Redesigning a Minibinder Against HypA, Mutation by Mutation

The target is hydrogenase maturation factor HypA from Halieaceae, and the sequence shown may be one domain of it.

Target sequence: MHEVALCQSLVDIIRDQQRARGFKRARRVFVEVGVLGHVDPHALSFAFDVEAQGSPAEGAELVIEEIEGRAWCMDCSELVTVMRRGDPCPGCGGFGMIVEQGDELRLKELEVV

Starting binder, 70 residues: FRSEAEFRRYLARAGIDVDREVEERRRRRDASGGPYPYNAIRFNLNLTALARLRARNPRIHRRALRLLAQ

Structure prediction before any mutation:
Amino acid sequence: MHEVALCQSLVDIIRDQQRARGFKRARRVFVEVGVLGHVDPHALSFAFDVEAQGSPAEGAELVIEEIEGRAWCMDCSELVTVMRRGDPCPGCGGFGMIVEQGDELRLKELEVV
Amino acid sequence: FRSEAEFRRYLARAGIDVDREVEERRRRRDASGGPYPYNAIRFNLNLTALARLRARNPRIHRRALRLLAQ
Repeated sequence: MHEVALCQSLVDIIRDQQRARGFKRARRVFVEVGVLGHVDPHALSFAFDVEAQGSPAEGAELVIEEIEGRAWCMDCSELVTVMRRGDPCPGCGGFGMIVEQGDELRLKELEVV
Repeated sequence: FRSEAEFRRYLARAGIDVDREVEERRRRRDASGGPYPYNAIRFNLNLTALARLRARNPRIHRRALRLLAQ
């Protein structure tokens, strides 16, 4: 469900970019998926293929790069790498962390023709 | 909104940095000496934030998309 809404917004962007730039279609769409977010890359790819039907993005390859989680540990006063939502700080085992990176989906590039 | 600048600040607070997106494209175009010459369009756009905006206020979302397409 979250993946469908994300793909709807992504296809809207591609449609508006086509209108502005005049390209025929998107060939590849590059996104970054944060590992701490609530987005499953497999589900995202499936939803993208479905939502892109009938649009300039139809048939385009969704290229996903997974981005590691980075969080400021208040107890350690340093940035740490966190591999999964809910994992403790690898340095101290605490949970007093503020996510700095890895909880968002980002559009990075459209390859067009 | 009273101005495009106010709208852009609103979007930035929501996680959508239109100024950065448009400025990066302008910088690349100036370096190439002309119109955007490549078959690749570069972004650093928070889709999570944009999708939330779409759900919360579709009209503002459409305005944001038009601004992002410049």

Every structure and every outcome below is computed, not measured; nothing here has been tested at the bench.

The first round makes four mutations in the starting binder: Phe1Gln, Asn39Met, Arg42Pro and His61Tyr. Phe1, in a loop, has no steady contact with the target. Asn39, in the first strand, pairs backbone to backbone with the target's Val112 and also rests its side chain there. Arg42, in the same strand, lies against the target's Glu109, and His61, in the fourth helix, against its Asp12. Together, the mutations are expected to improve binding, so all four are carried forward. Met39 keeps the backbone pairing, Pro42 makes only light contact with the target's Lys108, and Tyr61 now hydrogen-bonds to the target's Ser9 and Asp12. A tyrosine hydroxyl suits such polar neighbors, which may help, but the credit can't be divided among the four.

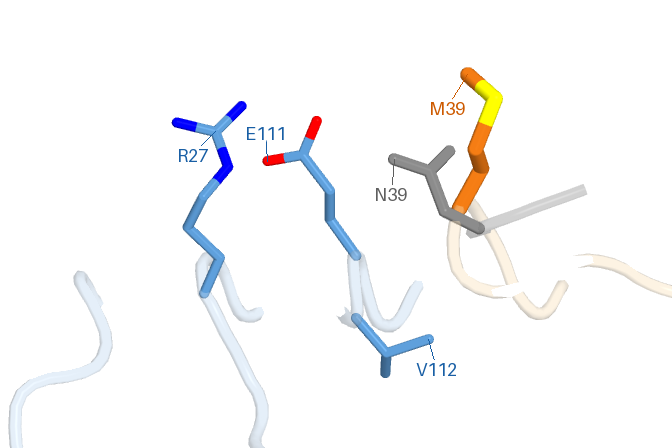
Asn39Met in close-up, with the old side chain in gray, the new one in orange and the target's Arg27, Glu111 and Val112 in blue. Only one of the repeated predictions is pictured each time, with dashes for its possible hydrogen bonds; the text follows the consensus of the predictions, so the two can differ.

The next round combines Arg28Tyr, Ile41Arg, Leu45Gln and Arg54Leu. Arg28, in the second helix, has no steady contact. Ile41, in the strand, touches the target's Arg21, Phe23 and Val112 and pairs its backbone with Leu110. Leu45, in a loop, touches the target's Ile13 and pairs its backbone with Leu107. Arg54, in the third helix, hydrogen-bonds to the target's Gln8 and forms a salt bridge with Asp12. The quadruple variant is probably a much worse binder, and the current lead stands. The model no longer settles on a way for the two proteins to dock, so there are no new contacts to read. One plausible factor is that Arg41 would bring positive charge close to the target's Arg21.

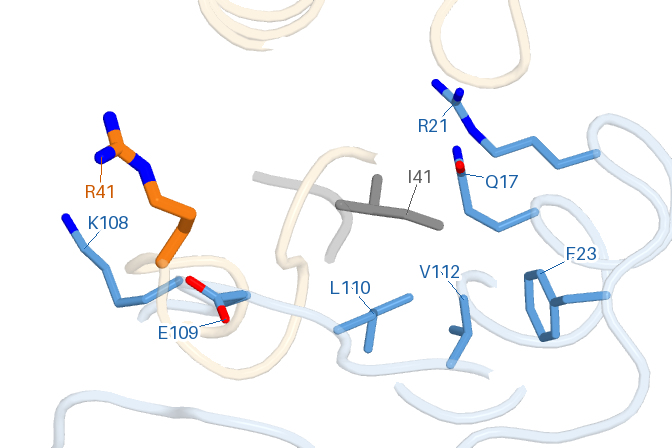
Ile41Arg, with the variant laid onto the earlier design's pose, near the target's Gln17, Arg21, Phe23, Lys108, Glu109, Leu110 and Val112.

Now a single mutation, Glu24Ile, in the second helix. Glu24 has no steady contact with the target. Introduced into the binder, Glu24Ile gives a predicted affinity that is improved, and it joins the current lead. Ile24 doesn't touch the target either. Elsewhere, the binder's Phe43 picks up contact with the target's Glu109, while Asn44 loses a backbone hydrogen bond with Leu107. These small shifts don't explain the gain.

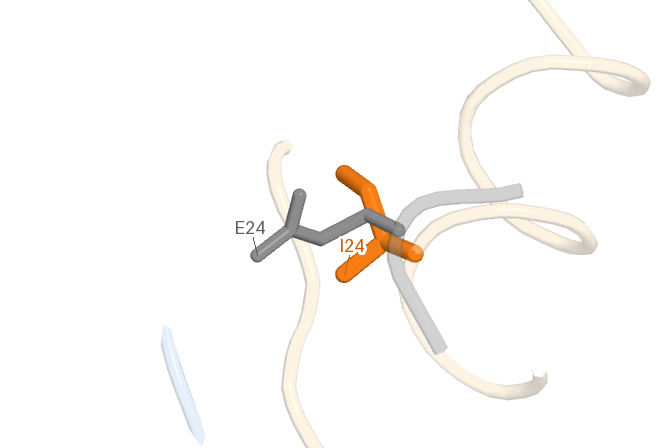
Glu24Ile in close-up, with no target residue close enough to be drawn.

Four mutations come next: Leu47Tyr, Ala51Leu, Arg54Lys and Tyr61Arg. Leu47, at the start of the third helix, sits among the target's Leu10, Leu105 and Leu107 and pairs its backbone with Leu105. Ala51 touches the target's Leu6. Arg54 holds Gln8 and Asp12, and Tyr61 holds Ser9 and Asp12. This variant is predicted to lose a great deal of affinity, and none of it is kept. Again the model finds no dependable docked arrangement. Tyr47 and Leu51 are both bulkier than the residues they replace, so crowding may contribute, though the round can't single out a culprit.

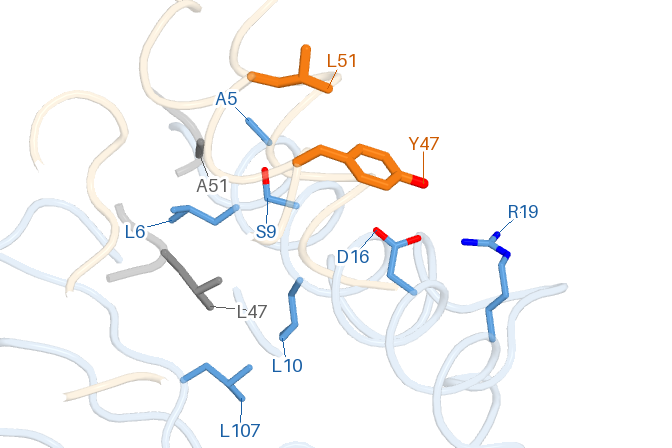
Leu47Tyr and Ala51Leu, with the variant laid onto the earlier design's pose, near the target's Ala5, Leu6, Ser9, Leu10, Asp16, Arg19 and Leu107.

The next round tries Thr48Phe, in the third helix. Thr48 hydrogen-bonds to the backbone of the target's Leu105 through both its own backbone and its side chain. With Thr48Phe in place, the binder is predicted to match the current lead, which stays unchanged. Phe48 gives up those hydrogen bonds but lies against the target's His2, Leu6, Val39 and Leu105, while the binder's Asn46 lets go of Glu104. The new nonpolar contact may roughly offset what is lost.

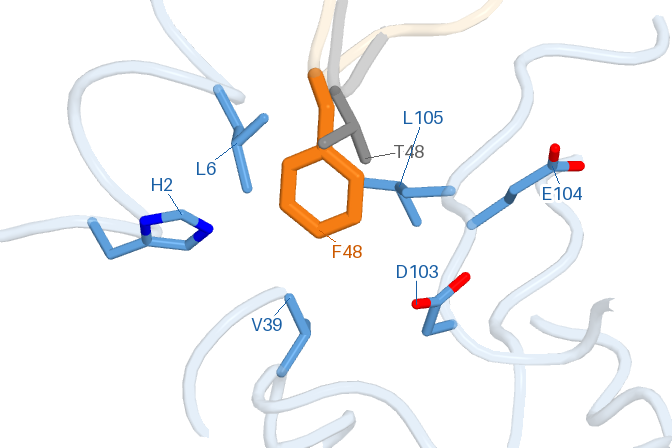
Thr48Phe beside the target's His2, Leu6, Val39, Asp103, Glu104 and Leu105.

Leu68Tyr follows, near the end of the fourth helix. Leu68 touches the target's Ile13, and its backbone hydrogen-bonds to Gln17. With Leu68Tyr, the modelled binder holds the target less firmly, and Leu68 stays. Yet Tyr68 keeps both contacts. Phe43 loses touch with the target's Glu109 and Leu50 with Ser9, while the binder's Glu21 gains a salt bridge with Arg106. The contacts don't clearly account for the drop.

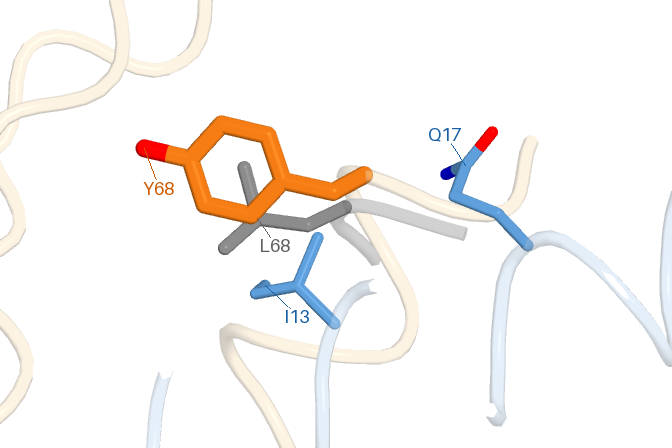
Leu68Tyr beside the target's Ile13 and Gln17.

Position 48 returns with Thr48Glu, once more replacing the threonine that hydrogen-bonds to the target's Leu105. Thr48Glu is expected to leave binding as is, and it isn't adopted. Glu48 hydrogen-bonds to the target's His2 and still touches Leu105, but Asn46 again loses Glu104 and Leu47 loses Leu10. The polar contact with His2 may make up for some of this.

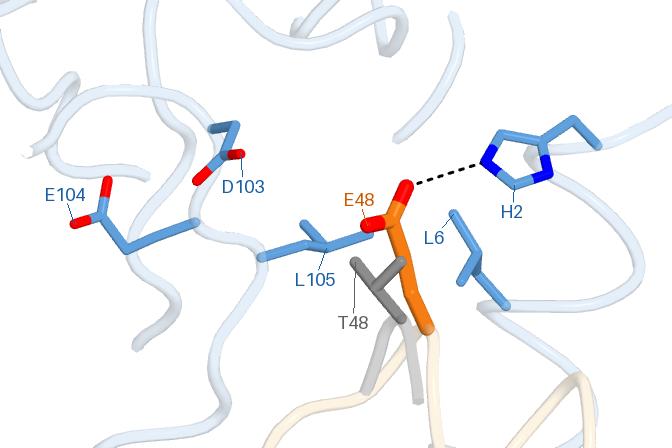
Thr48Glu beside the target's His2, Leu6, Asp103, Glu104 and Leu105.

Next is Tyr38Phe, in the loop just before the first strand, where Tyr38 lies against the target's Arg21. It is probably a neutral change, and the tyrosine remains in the current lead. Phe38 only grazes the target's Val112, and Tyr61 loses some contact with Ser9. Since the two side chains differ only by a hydroxyl, that group seems to contribute little here.

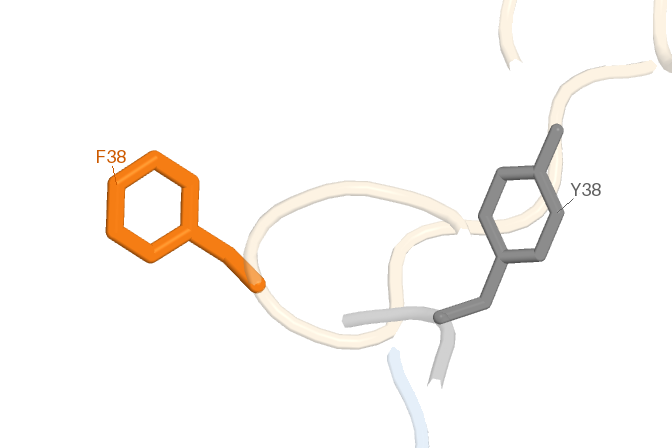
Tyr38Phe, with the old binder laid onto the new pose and no target residue close enough to be drawn.

Ala40Met changes a strand residue that touches the target's Glu109. Introduced into the binder, it gives an affinity that is predicted to be conserved, and Ala40 stays. Met40 reaches Glu111 as well as Glu109, and the binder's Arg28 forms a salt bridge with Glu109. A nonpolar side chain probably gains little from acidic neighbors.

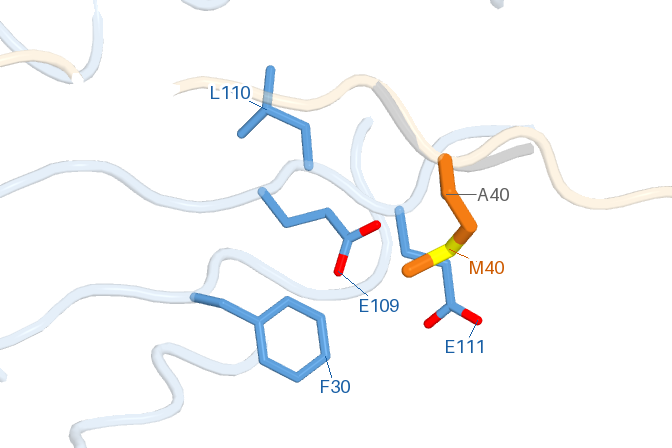
Ala40Met beside the target's Phe30, Glu109, Leu110 and Glu111.

This round joins Phe43Met, Leu45Glu, Leu68Gln and Gln70Glu. Phe43, in the loop after the strand, touches the target's Ile13, Gln17, Leu107, Lys108, Glu109 and Leu110, and pairs its backbone with Lys108. Leu45 touches Ile13 and pairs with Leu107, Leu68 contacts Ile13 and Gln17, and Gln70 brushes Arg21. The variant is predicted to lose affinity, and the current lead is retained. Met43 keeps its backbone pairing but loses side-chain contact with Ile13, Lys108 and Glu109. Glu45 keeps only its backbone pairing, Gln68 shifts its backbone hydrogen bond to Arg21, and Glu70 has no steady contact. A charged Glu45 is a poor match for Ile13, which may be part of the cause.

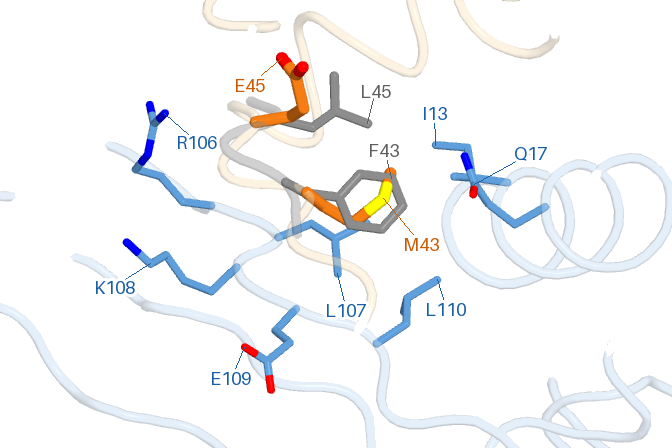
Phe43Met and Leu45Glu near the target's Ile13, Gln17, Arg106, Leu107, Lys108, Glu109 and Leu110.

Three mutations away from the interface come next: Ala12Lys in the first helix, Val22Leu in the second and Arg59Ala in the fourth. None of the original residues has a steady contact with the target. With all three in place, the binder is predicted to outperform the current lead, so they are carried forward together. The new residues don't touch the target either, and the contacts offer no explanation.

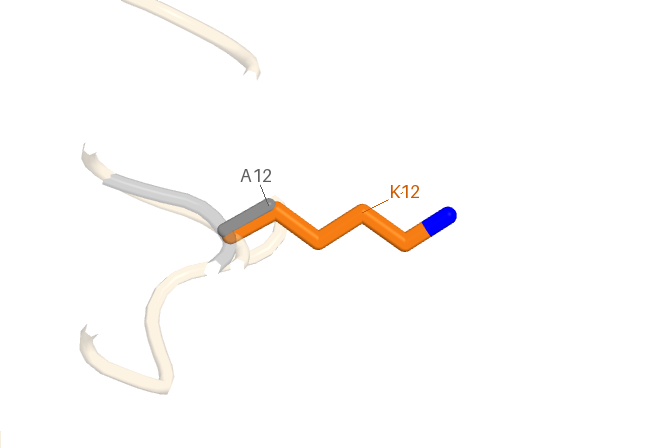
Ala12Lys in close-up, with no target residue close enough to be drawn.

The following round pairs Phe43Leu with Tyr61Lys and Ala69Pro. Phe43 has the broad set of contacts described above, Tyr61 hydrogen-bonds to the target's Ser9 and Asp12, and Ala69, in the fourth helix, touches Asp16. With these changes, the modelled binder holds the target far less firmly, and all three are dropped. No trustworthy docked arrangement emerges. Proline tends to disrupt helices, so Pro69 may be partly to blame, but the round doesn't isolate it.

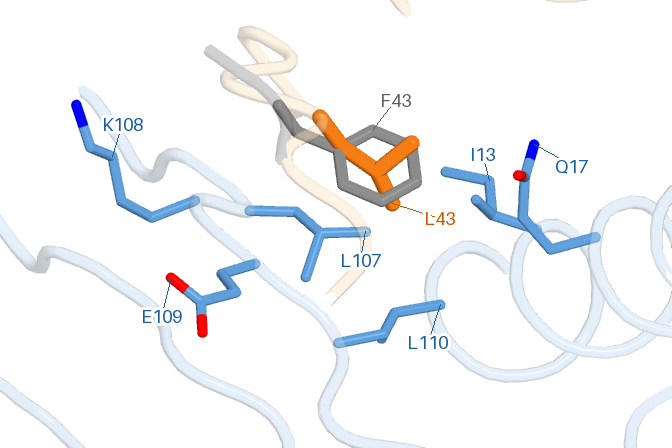
Phe43Leu near the target's Ile13, Gln17, Leu107, Lys108, Glu109 and Leu110.

Next come Leu50His, Arg54His and Ala69Gln. Leu50, in the third helix, touches the target's Ser9 and Ile13; Arg54 holds Gln8 and Asp12; Ala69 touches Asp16. The trio is expected to weaken binding severely, and the current lead stays put. His50 keeps Ile13 but not Ser9, His54 has only a faint contact with Asp12, and Gln69 reaches both Asp16 and Ala20. Tyr61 also loses its hydrogen bond to Ser9. Losing arginine's salt bridge with Asp12 is a likely contributor, alongside the other changes.

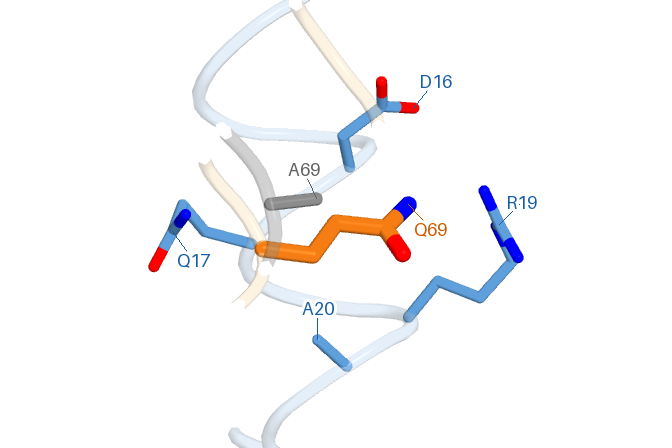
Ala69Gln beside the target's Asp16, Gln17, Arg19 and Ala20.

Another four-way round brings Tyr38Glu, Ile41Leu, Leu47Lys and Leu68His. In the current lead, Tyr38 rests on the target's Glu111, Ile41 touches Arg21, Phe23 and Val112, Leu47 sits among Leu10, Leu105 and Leu107, and Leu68 offers a backbone hydrogen bond to Gln17. This is probably a far worse binder, and nothing is carried forward. The model can't place the variant with confidence. Lys47 would put a charge among the target's leucines, a plausible problem but not a proven one.

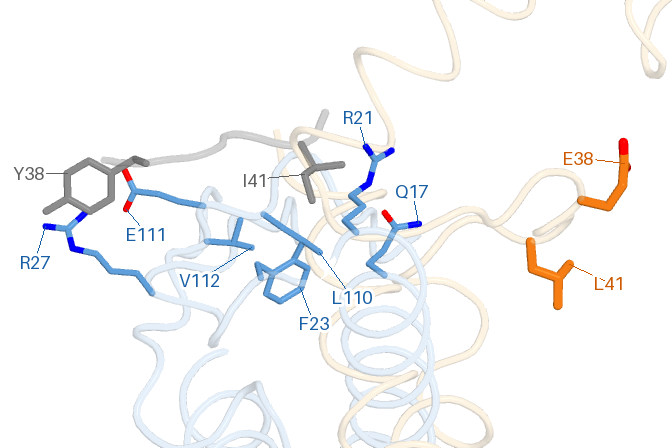
Ile41Leu and Tyr38Glu, with the variant laid onto the earlier design's pose, near the target's Gln17, Arg21, Phe23, Arg27, Leu110, Glu111 and Val112.

Arg28Tyr now gets a round of its own. In the current lead, Arg28 forms a salt bridge with the target's Glu109. The mutation gives a predicted affinity that is conserved, and the arginine is kept. Tyr28 has no steady contact, so this salt bridge appears to add little.

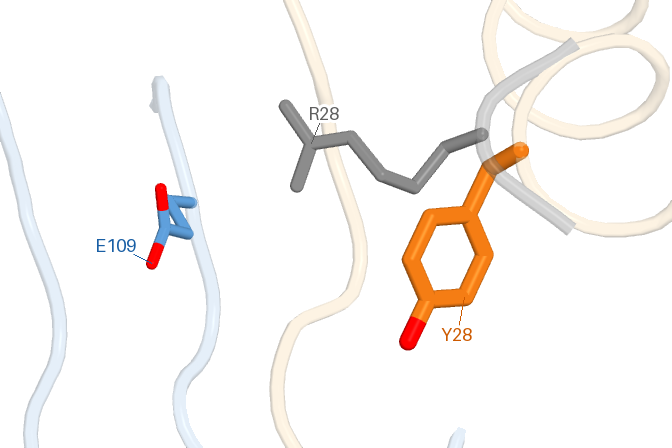
Arg28Tyr beside the target's Glu109.

Phe43Ile, Asn44Glu and Leu68Ile are tested together. Phe43 spans Ile13 through Leu110 as before, Asn44 hydrogen-bonds to the target's Lys108 and, through its backbone, to Arg106, and Leu68's backbone bonds to Gln17. The variant is predicted to lose much of its affinity, and the current lead holds. Ile43 keeps Gln17, Leu107 and Leu110 but loses its other contacts, including the backbone pairing with Lys108. Glu44 forms a salt bridge with Lys108 but loses Arg106, and Ile68 keeps its bond to Gln17. Leu50 loses Ser9 and Ile13, and Leu65 loses Ile13. Isoleucine is smaller than phenylalanine and may cover less nonpolar surface.

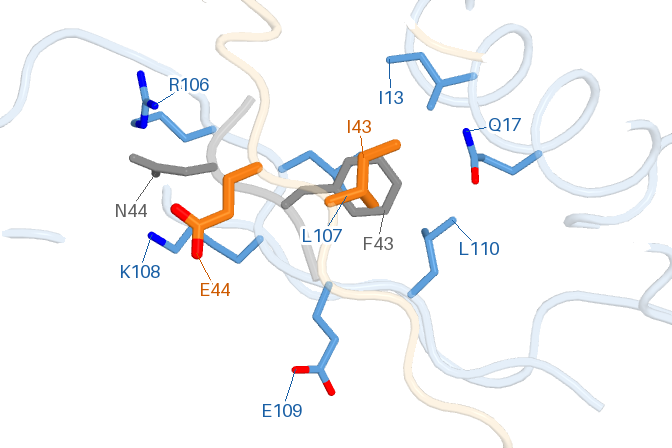
Phe43Ile and Asn44Glu near the target's Ile13, Gln17, Arg106, Leu107, Lys108, Glu109 and Leu110.

Last comes Leu50Gln, alone. Leu50 touches the target's Ser9 and Ile13. With Leu50Gln in place, the binder is predicted to underperform the current lead, so leucine stays. Gln50 makes only slight contact with both residues. Its polar side chain is probably a poorer match for Ile13.

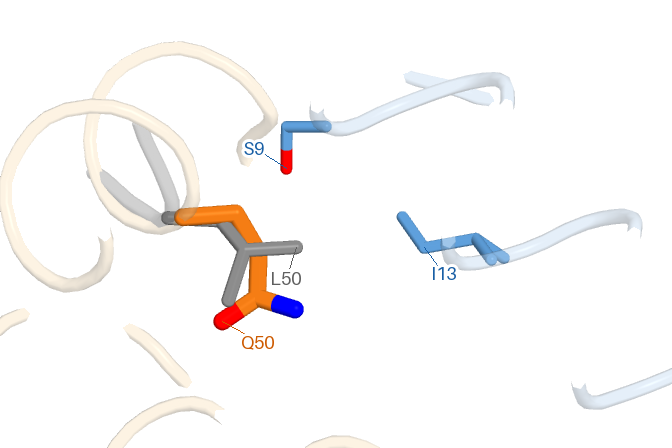
Leu50Gln beside the target's Ser9 and Ile13.

The overall best is therefore the lead from the round of Ala12Lys, Val22Leu and Arg59Ala, which also carries Phe1Gln, Glu24Ile, Asn39Met, Arg42Pro and His61Tyr. It is predicted to bind far better than the starting design.

Final binder: QRSEAEFRRYLKRAGIDVDRELEIRRRRRDASGGPYPYMAIPFNLNLTALARLRARNPAIYRRALRLLAQ

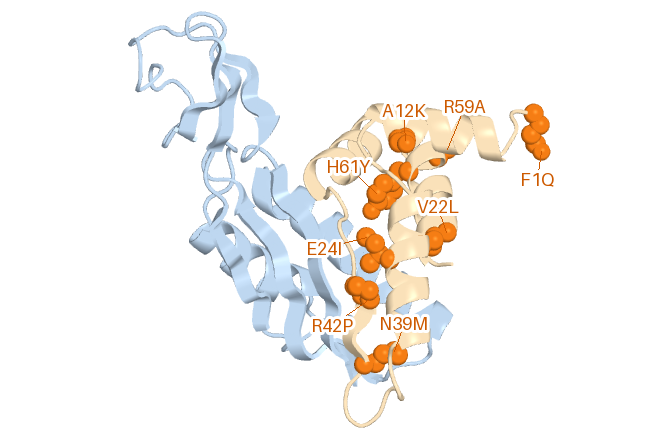
The whole final complex, with the target in pale blue, the binder in pale orange and the side chains that differ from the start shown as orange spheres.

What does this target want from a binder? The predictions favor a strand and loop, binder residues 39 to 47, whose backbone pairs with the target's 105 to 112 stretch, with nonpolar side chains facing its nonpolar patches. Phe43 is the broadest contact, and every round that replaced it with a smaller nonpolar residue did worse, though always with other mutations alongside. Ile41, Leu45 and Leu47 likewise look worth keeping, with the same caveat. Leu50 has firmer support, since glutamine alone is predicted to weaken binding. At position 68, tyrosine alone does so too, so leucine is the safer choice.

Around the target's Ser9 and Asp12, the predictions favor polar partners: Arg54 for its salt bridge and Tyr61 for its hydrogen bonds. Their replacements appear only in losing combinations, so the evidence is suggestive. Positions 28, 38, 40 and 48 tolerate the single changes tried, which makes them poor places to look for large gains. Mutations away from the interface can still matter, as Glu24Ile shows, even when the contacts can't say why. The main things to avoid are charged or polar side chains facing the target's Ile13 and leucines, a smaller residue in place of Phe43, and, more tentatively, proline in the last helix.